Designing a minibinder against a DUF1492 domain-containing protein

The target is a DUF1492 domain-containing protein.

Target sequence: MTDYKTVKAWFQQCRDGAAAVKAQKQKIQRIRDAAEKCTQSLNGMPTGGSSGDKVGDAVARLDAEERELKQMEQRLALLKMNATCRAYTGAVDPETVRQGDCIRMFYIESKHQPAIVEALGLCENSEVSKIIRRGCERLALLWDTLE

Starting binder sequence: MKDFSEKLEKLKEELESILSNDEKFTPKSNVKIIQPLGKHLKKFIELLTDSDDKEELIKFLEEFLKKIEKKYGPDPDPVLQKVIESLIKIFKSL

All structures and binding effects described here are predicted by computation, and none has been measured in a laboratory.

Trial 1. What do V79L and L87I, both in the binder's fourth helix, do to binding?

Result: Predicted binding is about the same, so the starting design stays. The longer L79 keeps the contact with target Y88 and also reaches V97, while I87 still touches target M81 but loses T84. The gain and the loss may offset each other.

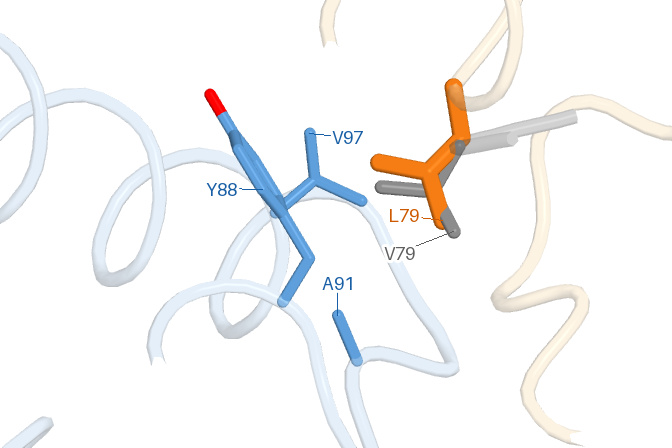
Binder mutation V79L, with the old side chain in gray, the new one in orange, and target Y88, A91 and V97 in blue. Dashes in these pictures mark polar contacts in a single prediction; some don't hold up in repeat predictions, and the text doesn't count them.

Trial 2. How does the binder fare with V79G and S86T in that same helix?

Result: It is predicted to bind better and becomes the best design so far. G79 gives up valine's packing against target Y88 but forms a backbone-to-backbone hydrogen bond with target A91, perhaps because glycine allows a closer approach. T86, with its extra methyl group, rests against target T84 and R104, which serine only grazed. Binder N30 also gains packing against target G90 and V92. Either mutation could be responsible.

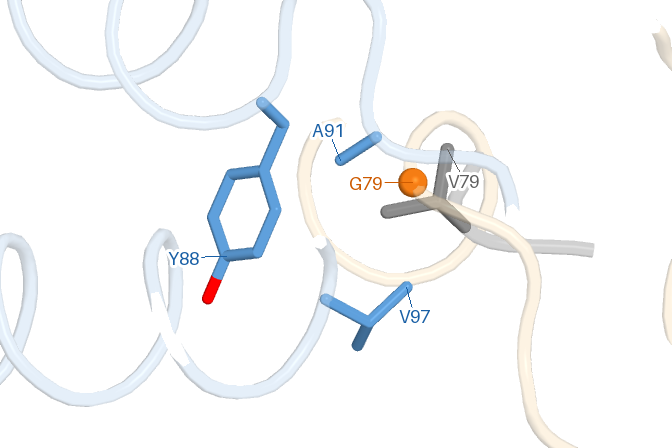
Binder mutation V79G beside target Y88, A91 and V97.

Trial 3. What follows from V31I in the binder's second helix and F91Y in its fourth?

Result: Predicted binding hardly changes, and neither mutation is kept. I31 touches target T89 as valine did, and Y91 lies against target M81 as phenylalanine did. The added carbon and hydroxyl group find no new partners.

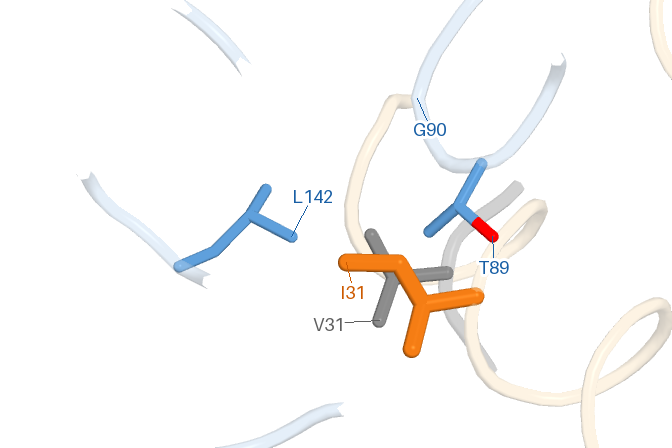
Binder mutation V31I near target T89, G90 and L142.

Trial 4. What happens with L41I in the binder's second helix and P76A in a loop?

Result: The design is predicted to bind better, and both mutations are carried forward. L41 had no stable contact with the target, whereas I41 meets target M81. Isoleucine branches closer to the backbone, which may place it better against that nonpolar side chain. Binder position 76 makes no lasting contact before or after, though replacing proline could matter through the loop's shape.

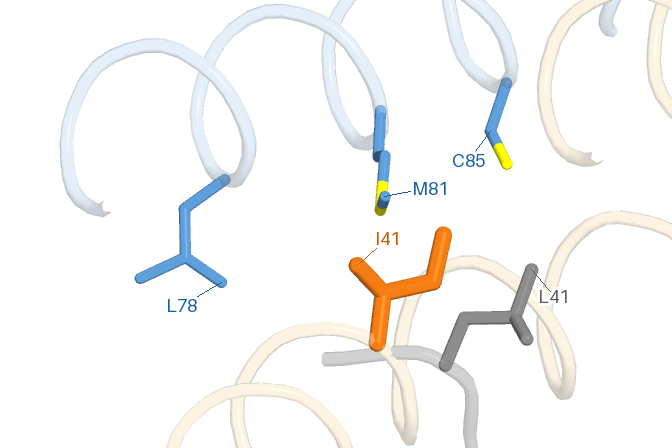
Binder mutation L41I with target L78, M81 and C85.

Trial 5. What is the effect of I41W in the binder's second helix together with G79M in its fourth?

Result: This version is predicted to bind far worse than the best design so far and is dropped. W41 still touches target M81, and M79 presses on target Y88 and V97, which glycine only brushed. However, binder N30 loses its packing against target G90 and V92, as does binder V83 against target T84. The added bulk may shift the binder away from these neighbors.

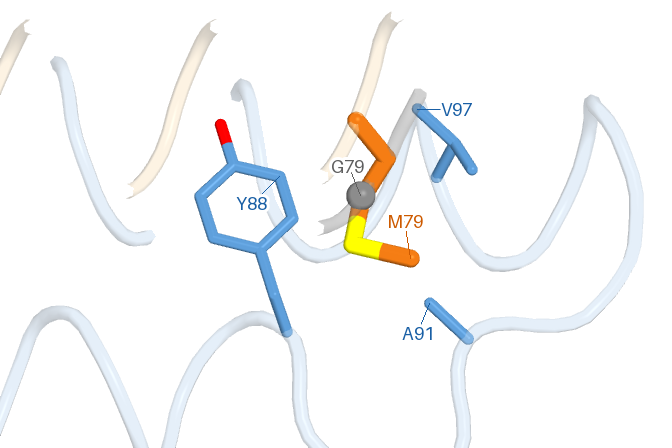
Binder mutation G79M beside target Y88, A91 and V97.

Trial 6. How do N30S and I34Y, both in the binder's second helix, affect binding?

Result: Predicted binding is far worse, so both are discarded. N30 had a hydrogen bond to the backbone of target G90 and lay against G90 and V92. The shorter serine makes no lasting contact, probably because it cannot reach that loop. Y34 keeps target Y88 but trades C85 for T89, so the ring may also fit less well than isoleucine.

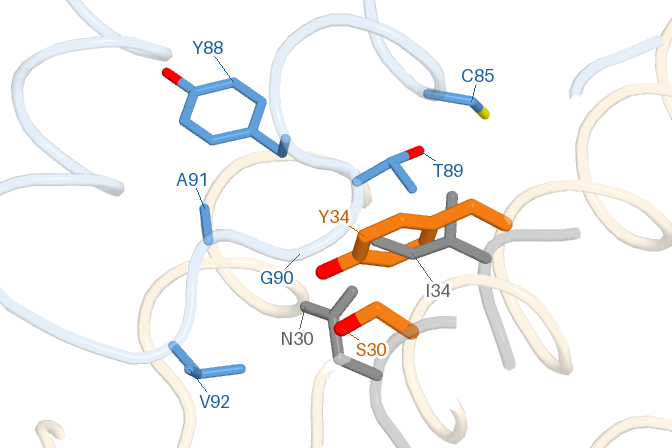
Binder mutations I34Y and N30S with target C85, Y88, T89, G90, A91 and V92.

Trial 7. What if the binder takes I41V in its second helix and V83I in its fourth?

Result: It is predicted to bind far worse, and the best design so far stands. V41 still meets target M81, and I83 still meets target T84, C85 and Y88. Elsewhere, binder N30 loses target V92 and binder I34 loses target Y88, although binder G79 regains its backbone hydrogen bond to target A91. Crowding at position 83 is possible, but the contacts do not clearly explain so large a drop.

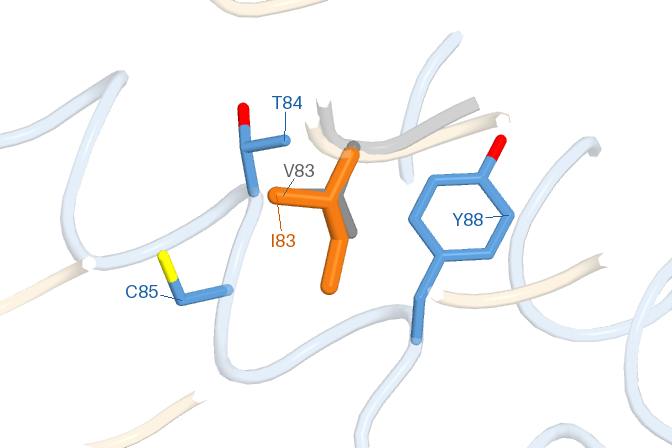
Binder mutation V83I against target T84, C85 and Y88.

Trial 8. What comes of pairing I41M in the binder's second helix with I90V in its fourth?

Result: The design is predicted to bind worse and is set aside. The flexible M41 only grazes target M81, and the shorter V90 keeps target A77 and M81 but no longer reaches K80. Both mutations thin the packing along this target helix, which plausibly explains the decline.

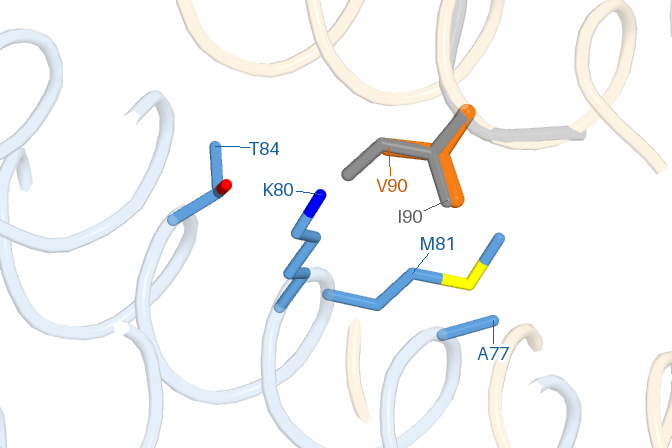
Binder mutation I90V near target A77, K80, M81 and T84.

Trial 9. How does the binder respond to L11F, S51D and V83A, in its first, third and fourth helices?

Result: It is predicted to bind about as well as before, and the mutations are not adopted. Binder positions 11 and 51 have no stable target contact in either form. A83 keeps target Y88 but loses T84 and C85. Binder L87 picks up those same residues, which may compensate for the smaller side chain.

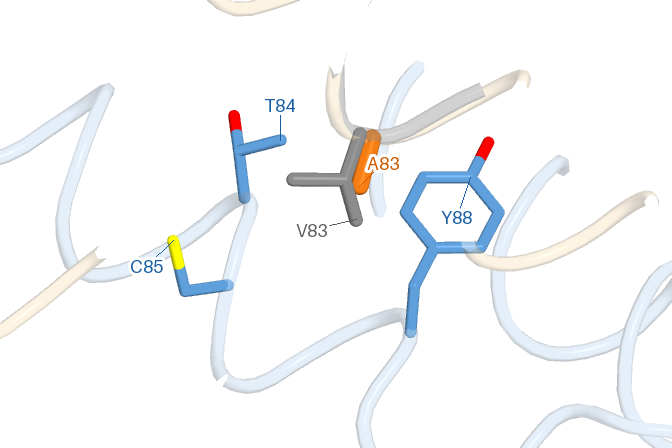
Binder mutation V83A against target T84, C85 and Y88.

Trial 10. What happens when I34V in the binder's second helix joins V83G and T86S in its fourth?

Result: Binding is predicted to be far worse, and none is kept. V34 holds target C85 but exchanges Y88 for T89. G83 scarcely reaches target T84 and Y88, and S86 only skims target T84 and R104. Binder L87 again gains target T84 and C85, but trimming these side chains together probably removes too much packing. Glycine may also loosen the helix here.

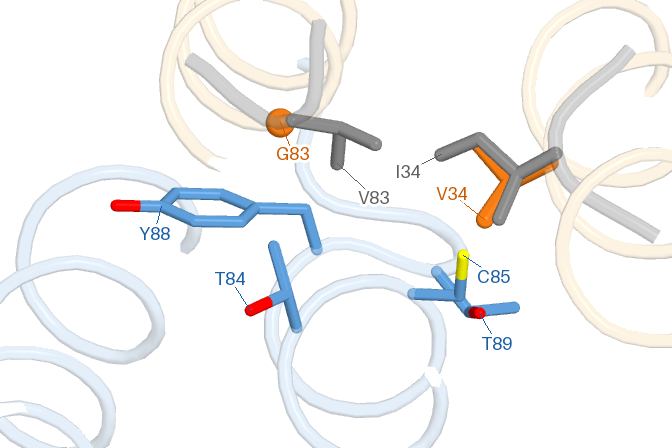
Binder mutations I34V and V83G with target T84, C85, Y88 and T89.

Trial 11. What do I41L in the binder's second helix and F91N in its fourth do?

Result: The variant is predicted to bind worse and is not retained. Both new residues still touch target M81, but binder I45 loses it. Binder K42 gains contact with target E147 while coming close to the like-charged target R86. That repulsion, the return to leucine, or a polar asparagine against methionine could each contribute.

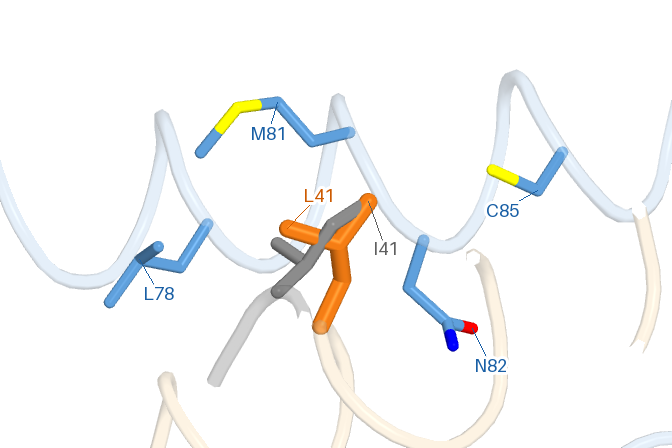
Binder mutation I41L near target L78, M81, N82 and C85.

Trial 12. How does G38M in the binder's second helix fare alongside K82I and V83Q in its fourth?

Result: The combination is predicted to bind far worse and is dropped. M38 gains packing against target M81, N82 and C85, and Q83 hydrogen bonds to the backbone of target C85 while losing T84. The uncharged I82 keeps target Y88 but forfeits the salt bridge to target D101. Binder N30 also loses its hold on target G90 and V92. These losses appear to outweigh the new contacts.

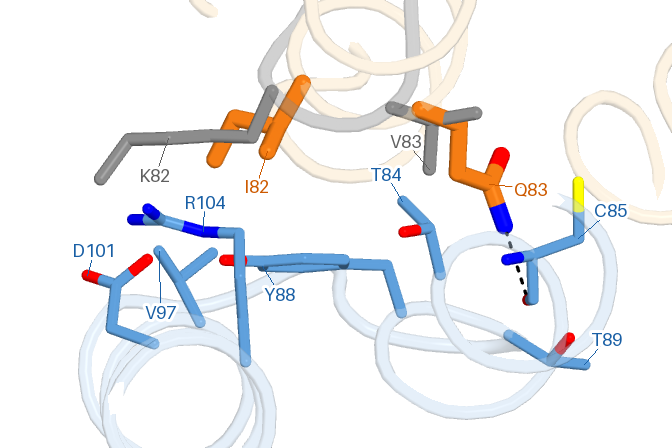
Binder mutations V83Q and K82I with target T84, C85, Y88, D101 and R104.

Trial 13. What is the effect of V83L and L87K, a turn apart in the binder's fourth helix?

Result: Predicted binding is far worse, leaving the best design so far unchanged. L83 keeps valine's partners, and K87 stays on target M81 and adds a hydrogen bond to its backbone. Yet binder P27, N30 and I34 lose packing against target V92, G90 and Y88, respectively. Extra bulk at 83 may displace the second helix, and a charge at 87 is probably costly in such nonpolar surroundings.

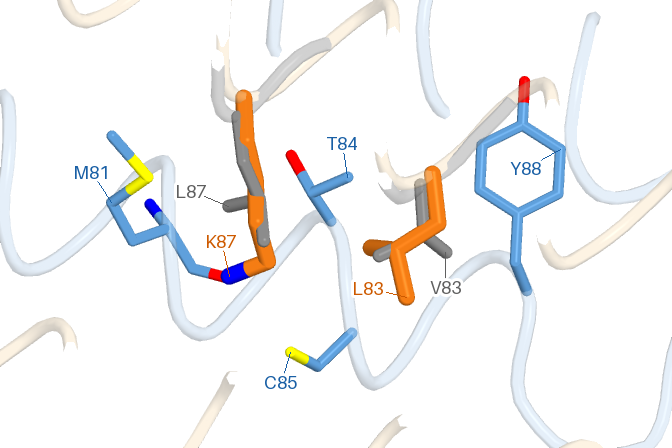
Binder mutations V83L and L87K beside target M81, T84, C85 and Y88.

Trial 14. What if the binder's second helix carries N30V, K42Y and I45V?

Result: This design is predicted to bind far worse and is discarded. Y42 keeps target L78 and adds packing and a hydrogen bond with target N82, while V45 retains target L78 and M81. V30, whose side chain cannot form hydrogen bonds, loses target G90 and V92. As with N30S, releasing that loop is a likely cause, though not an isolated one.

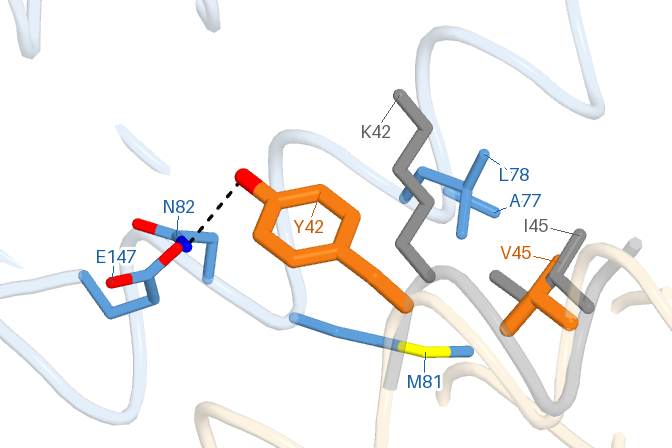
Binder mutations I45V and K42Y with target A77, L78, M81, N82 and E147.

Trial 15. How do I41Y and I45F, neighbors on the binder's second helix, affect binding?

Result: The binder is predicted to bind worse, so neither is kept. Y41 extends beyond target M81 to L78, N82 and C85, and hydrogen bonds to N82. F45 adds target Q74 and A77 to L78 and M81. These richer contacts do not explain the decline.

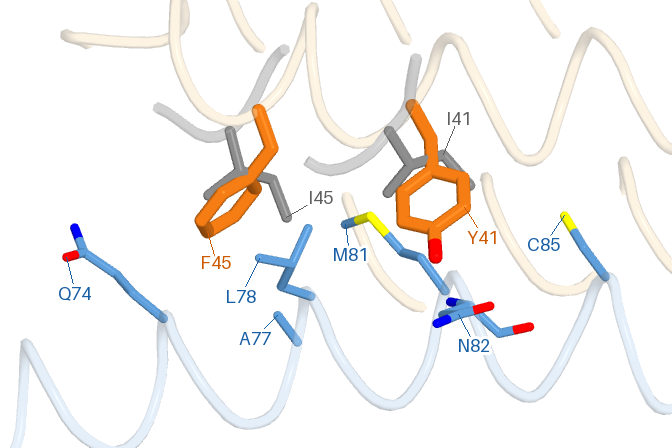
Binder mutations I45F and I41Y with target Q74, A77, L78, M81, N82 and C85.

Trial 16. What follows from I34V in the binder's second helix, L87R in its fourth and L94K at its end?

Result: The design is predicted to bind far worse and is set aside. Beforehand, I34 touched target C85 and Y88, L87 touched target M81, and L94 touched target A77. The mutated binder cannot be placed reliably on the target, so its contacts are unknown. Putting positive charges on a nonpolar binding face is a plausible cause.

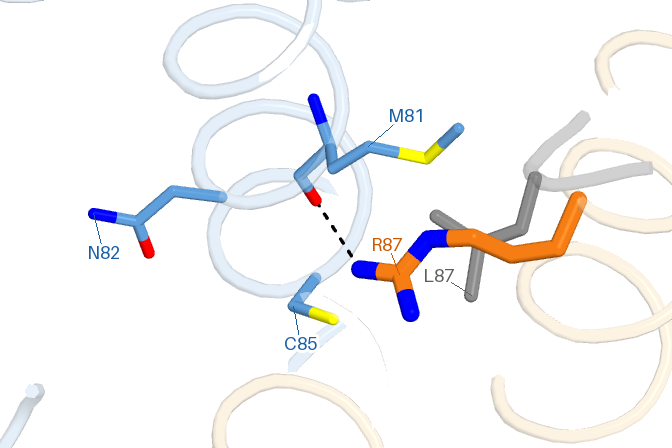
Binder mutation L87R near target M81, N82 and C85.

Trial 17. What happens with N30H in the binder's second helix and L80A and F91L in its fourth?

Result: The binder is predicted to bind better, and all three mutations are kept. H30 preserves asparagine's contacts with target G90 and V92 and adds a hydrogen bond to the backbone of target Y88. L91 touches target M81 as phenylalanine did, and position 80 has no stable target contact either way. Binder K42 gains a salt bridge to target E147, binder I34 trades target Y88 for T89, and binder P27 and I45 lose target V92 and M81, respectively. The new polar contacts may explain the gain, but no single mutation can take the credit.

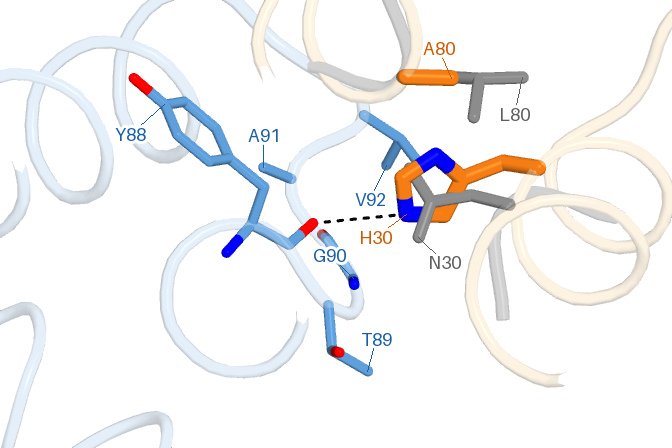
Binder mutations N30H and L80A with target Y88, T89, G90, A91 and V92.

The best design overall carries N30H, L41I, P76A, V79G, L80A, S86T and F91L, and is predicted to bind far better than the starting design.

Final binder sequence: MKDFSEKLEKLKEELESILSNDEKFTPKSHVKIIQPLGKHIKKFIELLTDSDDKEELIKFLEEFLKKIEKKYGPDADPGAQKVIETLIKILKSL

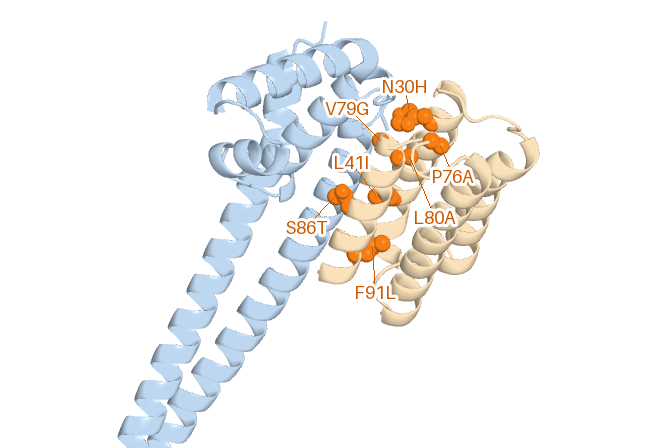
The final complex, with the target in pale blue, the binder in pale orange, and side chains that differ from the start as orange spheres.

What does this target want from a binder? Since mutations always came in groups, the preferences at each position are inferences. The predictions favor a largely nonpolar face, built from the binder's second and fourth helices, against the target helix running from A77 to Y88. Medium-sized side chains suit it: binder I41, L87, I90 and L91 surround target M81, while binder I34, I45 and L94 cover target C85, L78 and A77, respectively. Binder position 83 favors a small nonpolar residue, valine or possibly alanine, and position 86 favors threonine against target T84 and R104.

At the target loop from T89 to V92, the predictions favor histidine or asparagine at binder position 30, able to reach and hydrogen bond to the backbone, along with glycine at binder position 79. Binder K42, K82 and K89 supply salt bridges to target E147, D101 and E109, respectively.

The predictions disfavor serine or valine at binder position 30, large aromatic rings at 41, glycine or anything bigger than valine at 83, positive charge at 87, and loss of the lysine at 82. They also argue against adding bulk merely to gain contacts, especially when it loosens the binder's hold on the target loop.